Substitutions at the interface between a nanobody and a Sphingomonadales urease

The starting design is a 121-residue nanobody (VHH) that sits across a mostly helical surface of its target, a Sphingomonadales sequence annotated as urease and possibly a single domain of it. All structures and binding effects described here are computed, and none has been measured.

Target: MIVTALTLLFAAQAAALGEDYPPCDQEKADQGIQSAMNICAYNDYRKADADLNATWKKAAANAKAIDADADTSQFAELLASQRAWLAYRDAQCELETNRYLGGSIMPLVRANCLESMTEKRTAELNKYLEFPN

Starting design: QVQLQESGGGVVGPGGSLRLACAFSGRTSSRLFMAWFRQTPGEERDFVAAISGRGNSPSYGDFVEGRFTITRDNAKNTVNLQMNFLKPEDTADYYCAAMEFIRGSDLTYYWGQGTQVTVSS

In silico complex, binder last:
């Protein structure tokens, strides 16, 4: 049964249900309106996450191709690295966010942390892809 | 660069009130959050209150329990913390902070030097 309460999907539940998330009103965010800043920051994180996933697919395919040709374990090592990074990102961003318990600023802090760390990881995977095999 | 200077700390009895002020200058914007943190020796800084650049979205730490009010006056570049019903547990160094949220960057803090609040009988 489909639940139509999409207006309740401004956080993790919106992400679980696909791309139905409020559009960023950058003018209101630039004026310092908290809800607009939160929404815009989360949309920035969603884009960073999509970019990471696209880069991950390329890095995983590259590692698998190397392994098939050279009988190595590059994909297994890359996957272990990615899983460790994901766990670290989530724990670090929760640590940063929890400094503001009870505050409406918490979604902004969380989204900013997630976006920043996710963009850094995409850059690391791009460096992996740049090395000759 | 943001420069911050606190004032208004002091000694007060339990149940008393104090009003902290923070003057800020340098690069400022409506996206810059102003905040108060507090710290006791040997502990990490605790979040007290934050307010958005327009001054219309205050946030408070759980221990505030409605006793403090943060306000911001952008014409005077000040942020204030009205503290009522003070308890001995509120004794700490209080720090003004500016919090800058820039796309693609880690959250950046600018700190004042602190002002002492002591609540004792």
């Amino acid at each position: 049964m489909i639940v139509t309460a999409l207006t309740l999907l401004f956080a993790a539940q919106a992400a679980a249900l696909g791309e139905d998330y409020p559009p960023c009103d950058q003018e209101k965010a630039d004026q310092g309106i908290q809800s607009a800043m939160n929404i815009c920051a989360y949309n920035d994180y969603r884009k960073a996450d999509a970019d990471l996933n696209a880069t991950w697919k390329k890095a995983a395919a590259n590692a698998k191709a190397i392994d098939a040709d050279a009988d190595t374990s590059q994909f297994a090592e890359l996957l272990a690295s990615q899983r460790a990074w994901l766990a670290y990102r989530d724990a670090q961003c929760e640590l940063e966010t929890n400094r503001y318990l009870g505050g409406s600023i918490m979604p902004l802090v969380r989204a900013n942390c997630l976006e920043s760390m996710t963009e850094k990881r995409t850059a690391e995977l791009n460096k992996y892809l740049e090395f000759p095999n | 660069q943001v420069q911050l200077q606190e004032s208004g700390g002091g000694v007060v009895g339990p149940g008393g009130s104090l009003r902290l002020a923070c003057a800020f200058s340098g690069r400022t914007s409506s996206r810059l959050f102003m905040a108060w943190f507090r710290q006791t020796p040997g502990e990490e800084r605790d979040f007290v209150a934050a307010i958005s650049g327009r001054g219309n979205s205050p946030s408070y730490g759980d221990f505030v329990e409605g006793r403090f009010t943060i306000t911001r006056d952008n014409a005077k570049n000040t942020v204030n913390l009205q503290m009522n019903f003070l308890k001995p547990e509120d004794t700490a160094d209080y720090y003004c902070a500016a919090m800058e949220f820039i796309r693609g960057s880690d959250l950046t803090y600018y700190w004042g030097q602190g002002t002492q609040v002591t609540v004792s009988s």

Numbering runs sequentially along each chain, not by an antibody scheme. Binder Phe33 in CDR1 and Met99, Phe101 and Leu107 in CDR3 cover a nonpolar patch that includes target Met37, Ile105, Leu108 and Val109. Binder Phe37, Phe47, Met99 and Tyr109 surround target Tyr100. On one side, CDR1 and CDR2 meet the target around Asp30 to Gln34. On the other, CDR3 makes polar contacts with target Asp44, Asn112, Glu115, Ser116 and Lys120. Each mutant is made from and compared with the working design, the best so far.

Under Y109H, in CDR3, predicted binding is improved. The tyrosine both rests against target Tyr100 and hydrogen-bonds to it, whereas histidine keeps only the bond. Elsewhere, binder Arg31 gains contact with target Met37. A smaller polar ring appears sufficient here, and Y109H is carried forward.

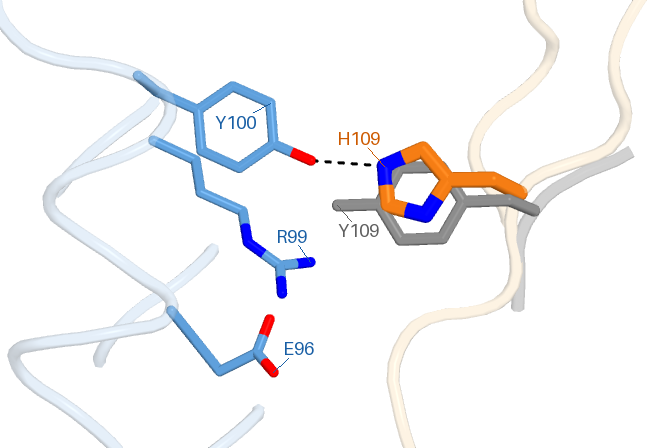
Y109H beside target Glu96, Arg99 and Tyr100, with the old side chain in gray, the new one in orange and target residues in blue. Here and below, any dashes link polar atoms that lie close in one sampled model; the text counts only contacts that most of the models share.

The pairing of S59N in CDR2 with R103K in CDR3 is predicted to strengthen binding. Binder Ser59 touches target Gly103 and hydrogen-bonds to Ser104 and Ile105, while asparagine lies against target Gly103 and Ser104 without those bonds. Binder Lys103 stays against target Asp44, though this model lacks the arginine's salt bridge. The contacts do not readily explain the gain, and neither substitution can be credited alone. Both are kept.

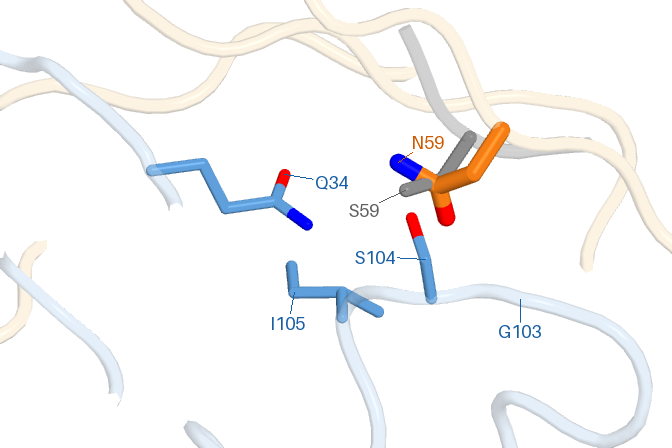
S59N with target Gln34, Gly103, Ser104 and Ile105.

Taken together, the CDR3 substitutions M99F, F101I and D106W amount to a large downgrade in modelled binding. The original residues contact target Tyr100, the nonpolar patch, and Ser116 and Lys120, respectively. The mutant cannot be placed reliably on the target, so the cause is unresolved, and the working design stands.

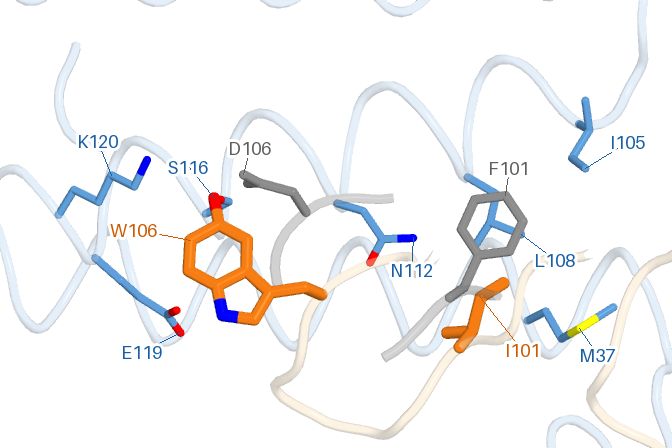
F101I and D106W with target residues including Ile105, Leu108, Asn112, Ser116 and Lys120.

In this binder, S30R in CDR1 does not appreciably alter predicted binding. Arginine keeps the contact with target Gln31 but drops serine's hydrogen bond to the backbone of target Asp30. Elsewhere, binder Glu44 gains a salt bridge to target Arg99. The changes may be minor or may cancel, and S30R is not adopted.

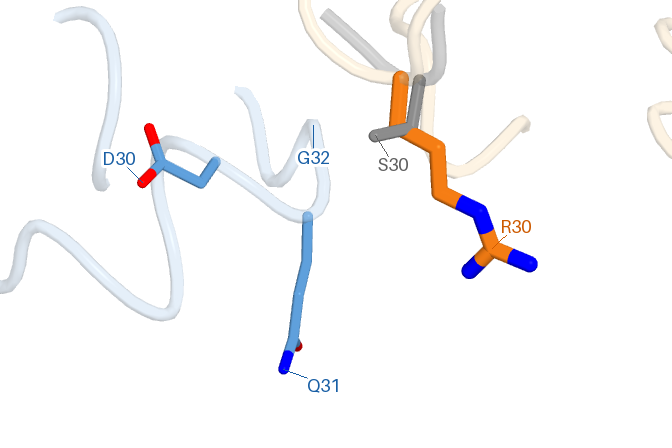
S30R near target Asp30, Gln31 and Gly32.

Should the binder carry M99L in CDR3, its affinity is expected to rise. Methionine touches target Tyr100 and Ile105, and leucine only Tyr100. Binder Ser52, Asn56 and Ser57 gain contacts at target Gln31 and Gly32, while CDR1 loses contacts at target Asp30 and Gln31. The shorter, branched side chain may let the nanobody settle with CDR2 closer in. M99L joins the working design.

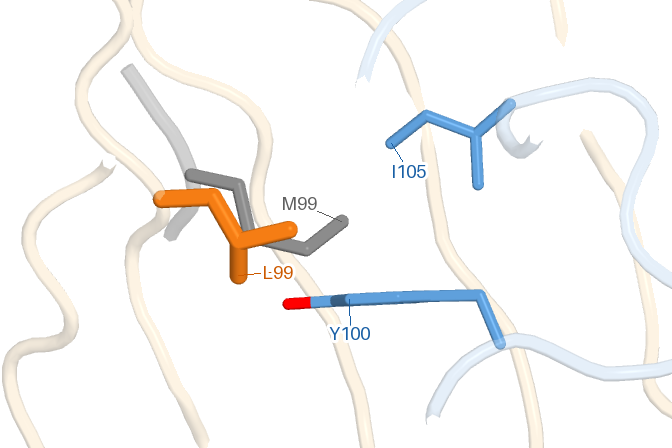
M99L next to target Tyr100 and Ile105.

Carrying L99V and L107P in CDR3, the mutant is predicted to be a far weaker binder than the working design. Both leucines lie against target Tyr100, and binder Leu107 also meets target Val109. No dependable bound structure emerges. Either valine's shorter reach or proline's constrained backbone could be responsible, and neither is kept.

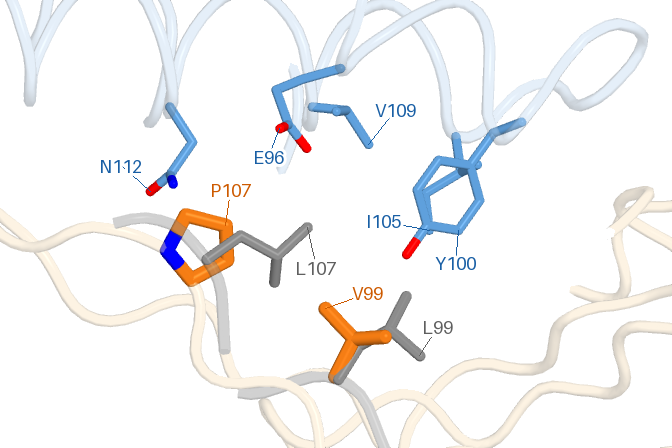
L99V and L107P with target Glu96, Tyr100, Ile105, Val109 and Asn112.

Under L107P alone, computed binding is severely impaired, again without a reliable placement. Proline is therefore enough to produce such a loss, and the effect of L99V remains unknown. It probably gives up leucine's contact with target Tyr100 and Val109 and distorts CDR3. The binder retains Leu107.

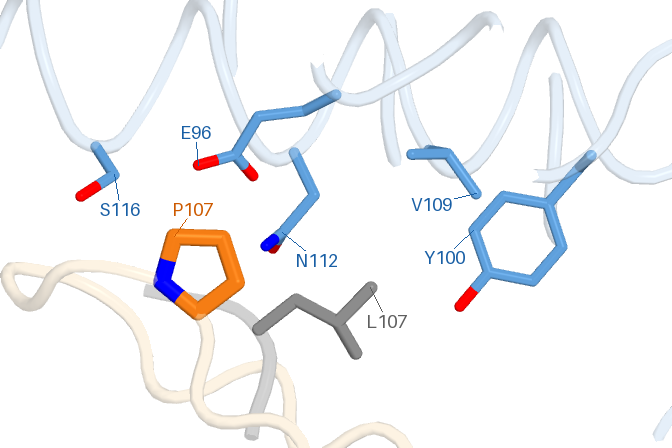
L107P with target residues including Tyr100, Val109 and Asn112.

S52F, in CDR2, is predicted to leave binding about unchanged. Phenylalanine stays against target Gly32 and reaches target Met37, but cannot make serine's hydrogen bond to the Gly32 backbone. Binder Phe33, Arg54 and Asn59 also give up interactions with target Gln34, Gln31 and Ser104, respectively. The added nonpolar contact seems to balance these losses, and the working design stays as it is.

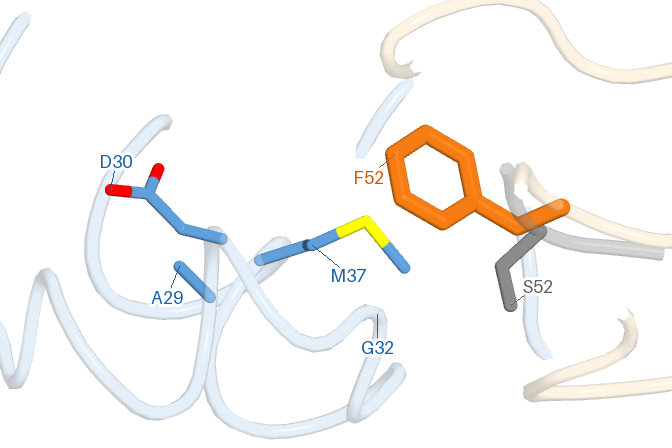
S52F beside target Ala29, Asp30, Gly32 and Met37.

The combination of F33L, N56D and L107Q, one in each CDR, is a major downgrade to predicted binding. Binder Phe33 spans target Gln34, Met37, Ile105 and Leu108, but leucine reaches only Ile105. Binder Asp56 lacks asparagine's hydrogen bond to the target Gln31 backbone. Binder Gln107 bonds to the target Val109 backbone and meets Asn112, but loses leucine's contact with target Tyr100. Poorer coverage of nonpolar surface is a plausible cause, although no substitution is isolated. All three are discarded.

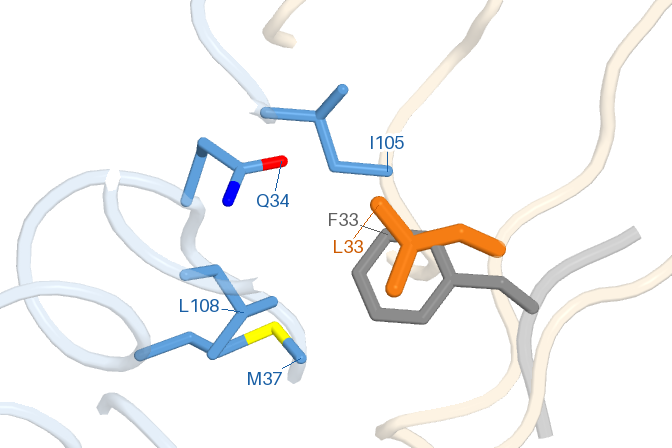
F33L facing target Gln34, Met37, Ile105 and Leu108.

I102Q, in CDR3, makes little difference to modelled binding. Isoleucine and glutamine both only graze target Asn112, which suggests that this side chain contributes little to the interface. The binder keeps Ile102.

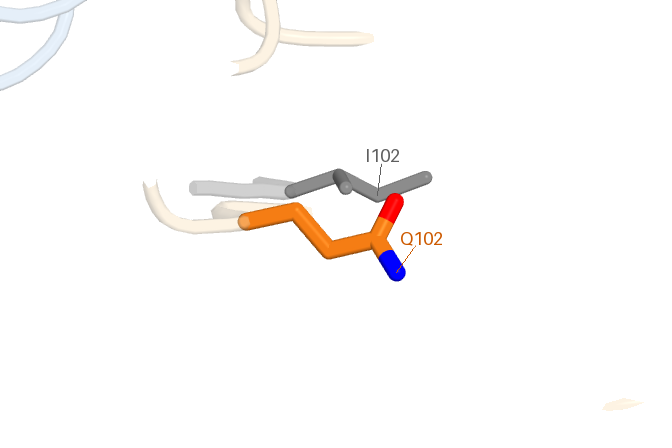
I102Q, with no target residue near enough to be drawn.

If the binder carries S57T in CDR2 with F101Y and K103H in CDR3, its affinity is expected to fall sharply. In the working design, Ser57 bonds to the backbone of target Gly32 and Gln34, binder Phe101 covers the nonpolar patch, and binder Lys103 now forms a salt bridge with target Asp44. The mutant's position on the target is uncertain. A hydroxyl on the patch or a mostly neutral histidine beside an acid could each be costly. The set is dropped.

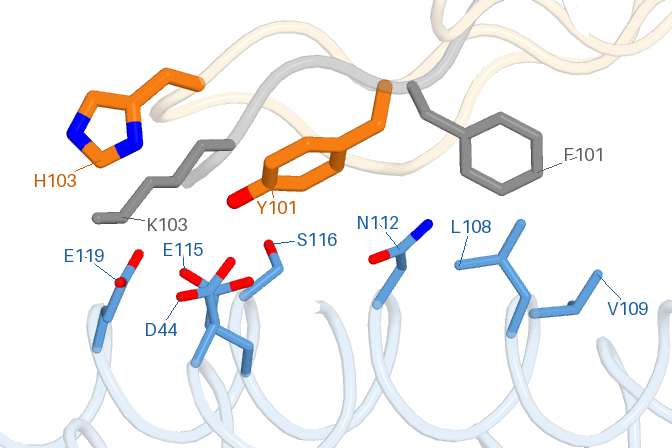
F101Y and K103H with target residues including Asp44, Leu108, Asn112 and Glu115.

With L99H, F101I and S105N in CDR3, the nanobody is computed to bind far more weakly than the working design. Binder Leu99 and Phe101 ordinarily cover target Tyr100 and the nonpolar patch, while the backbone of binder Ser105 bonds to target Asn112. No trustworthy complex results, so disruption of the nonpolar contacts is only an inference. None of these substitutions is retained.

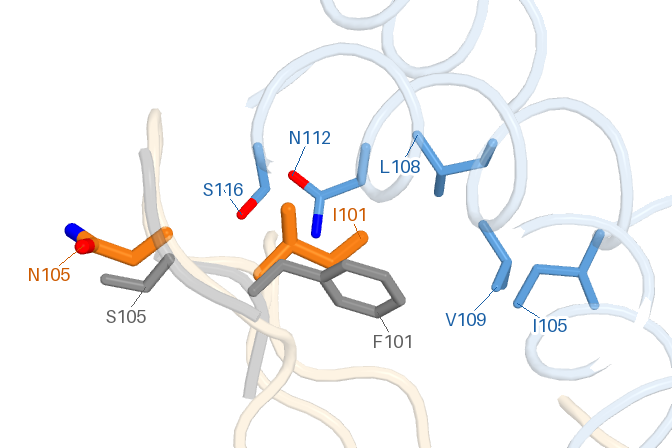
F101I and S105N with target Ile105, Leu108, Val109, Asn112 and Ser116.

Under R31S in CDR1 with N56D and N59S in CDR2, predicted binding is impaired. Binder position 31 makes only marginal contact before and after, and binder Asp56 again lacks the bond to the target Gln31 backbone. Binder Asn59 by now lies along target Gly103, Ser104 and Ile105 and bonds to the Ser104 backbone, whereas serine touches only Gly103. A looser CDR2 may explain the decline, and the mutant is set aside.

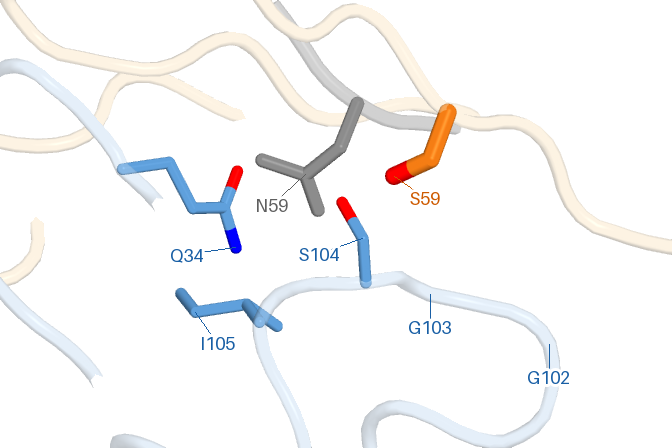
N59S beside target Gln34 and the stretch from Gly102 to Ile105.

D106G, in CDR3, is predicted to leave binding essentially as it is. Glycine forfeits a hydrogen bond to target Ser116 and a salt bridge to target Lys120. The backbone bond to target Asn112 passes from binder Ser105 to Leu107, and binder Glu44 pairs with target Arg99. The aspartate's contacts thus appear replaceable, perhaps because water competes for such polar groups. The working design is unchanged.

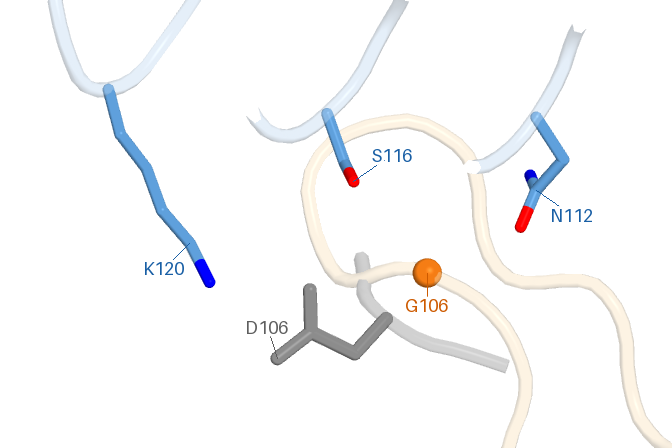
D106G near target Asn112, Ser116 and Lys120.

S52F in CDR2 combined with S105K and D106G in CDR3 represents an upgrade to computed binding. Binder Phe52 again trades a hydrogen bond for contact with target Met37. Binder Lys105 and Gly106 only brush the target, and the binder's Leu107 backbone takes over the bond to target Asn112. Binder Arg54 and Ser57 lose contact with target Gln31 and Gln34, respectively. Since S52F and D106G are each neutral alone, the gain may come from S105K or from the combination, and the contacts do not settle which. All three are carried forward.

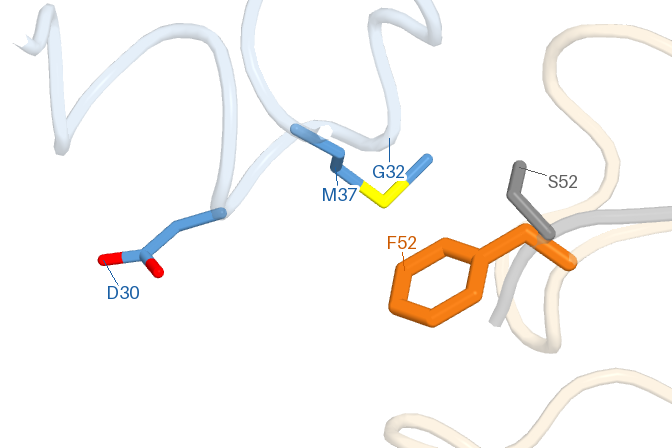
S52F with target Asp30, Gly32 and Met37.

In this binder, S57E in CDR2 with F101Y in CDR3 reduces predicted binding. Glutamate engages target Gln34 and bonds to its backbone, where serine only skims target Gly32. Tyrosine, however, leaves target Ile105, Leu108 and Val109 to lie against Asn112 and Glu115. Binder Lys103 switches from target Asp44 to Glu119, and binder Gly104 loses its bond to target Glu115. The hydroxyl may draw the ring toward polar surroundings, though its effect is not isolated. Neither substitution is adopted.

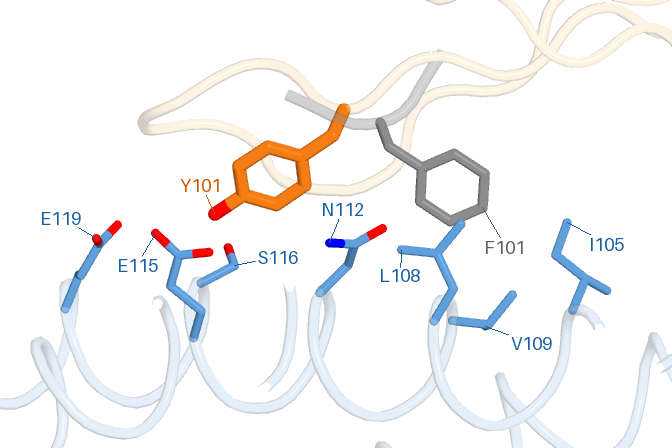
F101Y with target residues including Ile105, Leu108, Val109, Asn112 and Glu115.

Should the binder carry N56L in CDR2 and L99S in CDR3, its affinity is expected to drop steeply. Binder Asn56 has no consistent target contact at this stage, while binder Leu99 rests against target Tyr100. The mutant yields no credible bound arrangement. Replacing that leucine with a small polar residue is the likelier cause, but N56L cannot be excluded. Both are rejected.

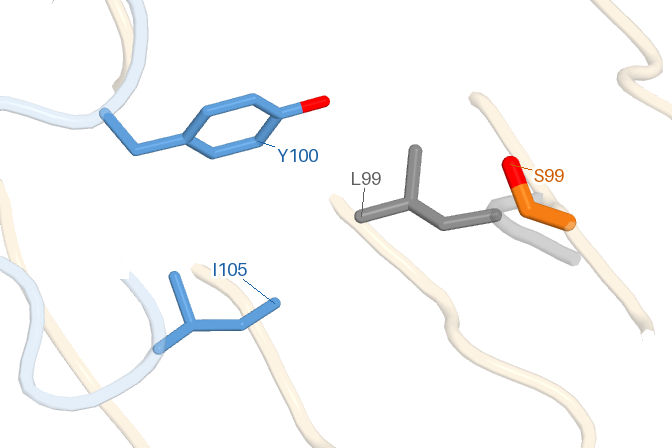
L99S, laid onto the earlier design's pose, with target Tyr100 and Ile105.

The best design overall carries S52F, S59N, M99L, R103K, S105K, D106G and Y109H. It is predicted to bind far better than the starting design, and its interface is modelled with confidence.

Final design: QVQLQESGGGVVGPGGSLRLACAFSGRTSSRLFMAWFRQTPGEERDFVAAIFGRGNSPNYGDFVEGRFTITRDNAKNTVNLQMNFLKPEDTADYYCAALEFIKGKGLTHYWGQGTQVTVSS

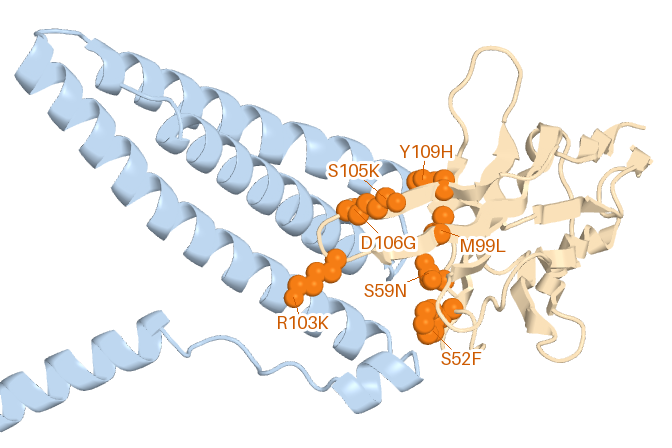
The whole final complex, with the target in pale blue, the binder in pale orange and side chains that differ from the start as orange spheres.

The predictions favor a binder that covers the target's nonpolar surface. Binder Phe33 and Phe101 span target Met37, Ile105, Leu108 and Val109, and binder Phe52 adds contact at Met37 without a benefit of its own. Target Tyr100 is best surrounded by binder Phe37, Phe47, Leu99 and Leu107, with a hydrogen bond from binder His109. Leucine at 99 and histidine at 109 are the only gains shown by single substitutions.

Around this core, the favored design places binder Asn59 along target Gly103 to Ile105 and pairs binder Arg31, Glu44 and Lys103 with the opposite charges of target Asp30, Arg99 and Asp44, respectively. Its CDR3 backbone bonds to target Asn112 and Glu115. Binder positions 30, 102 and 106 tolerate the single substitutions tried. The predictions argue most directly against proline at binder position 107. They also disfavor every mutant that replaces binder Phe33 or Phe101, changes Asn56, or puts phenylalanine, valine, histidine or serine at 99, although those changes appear only alongside others.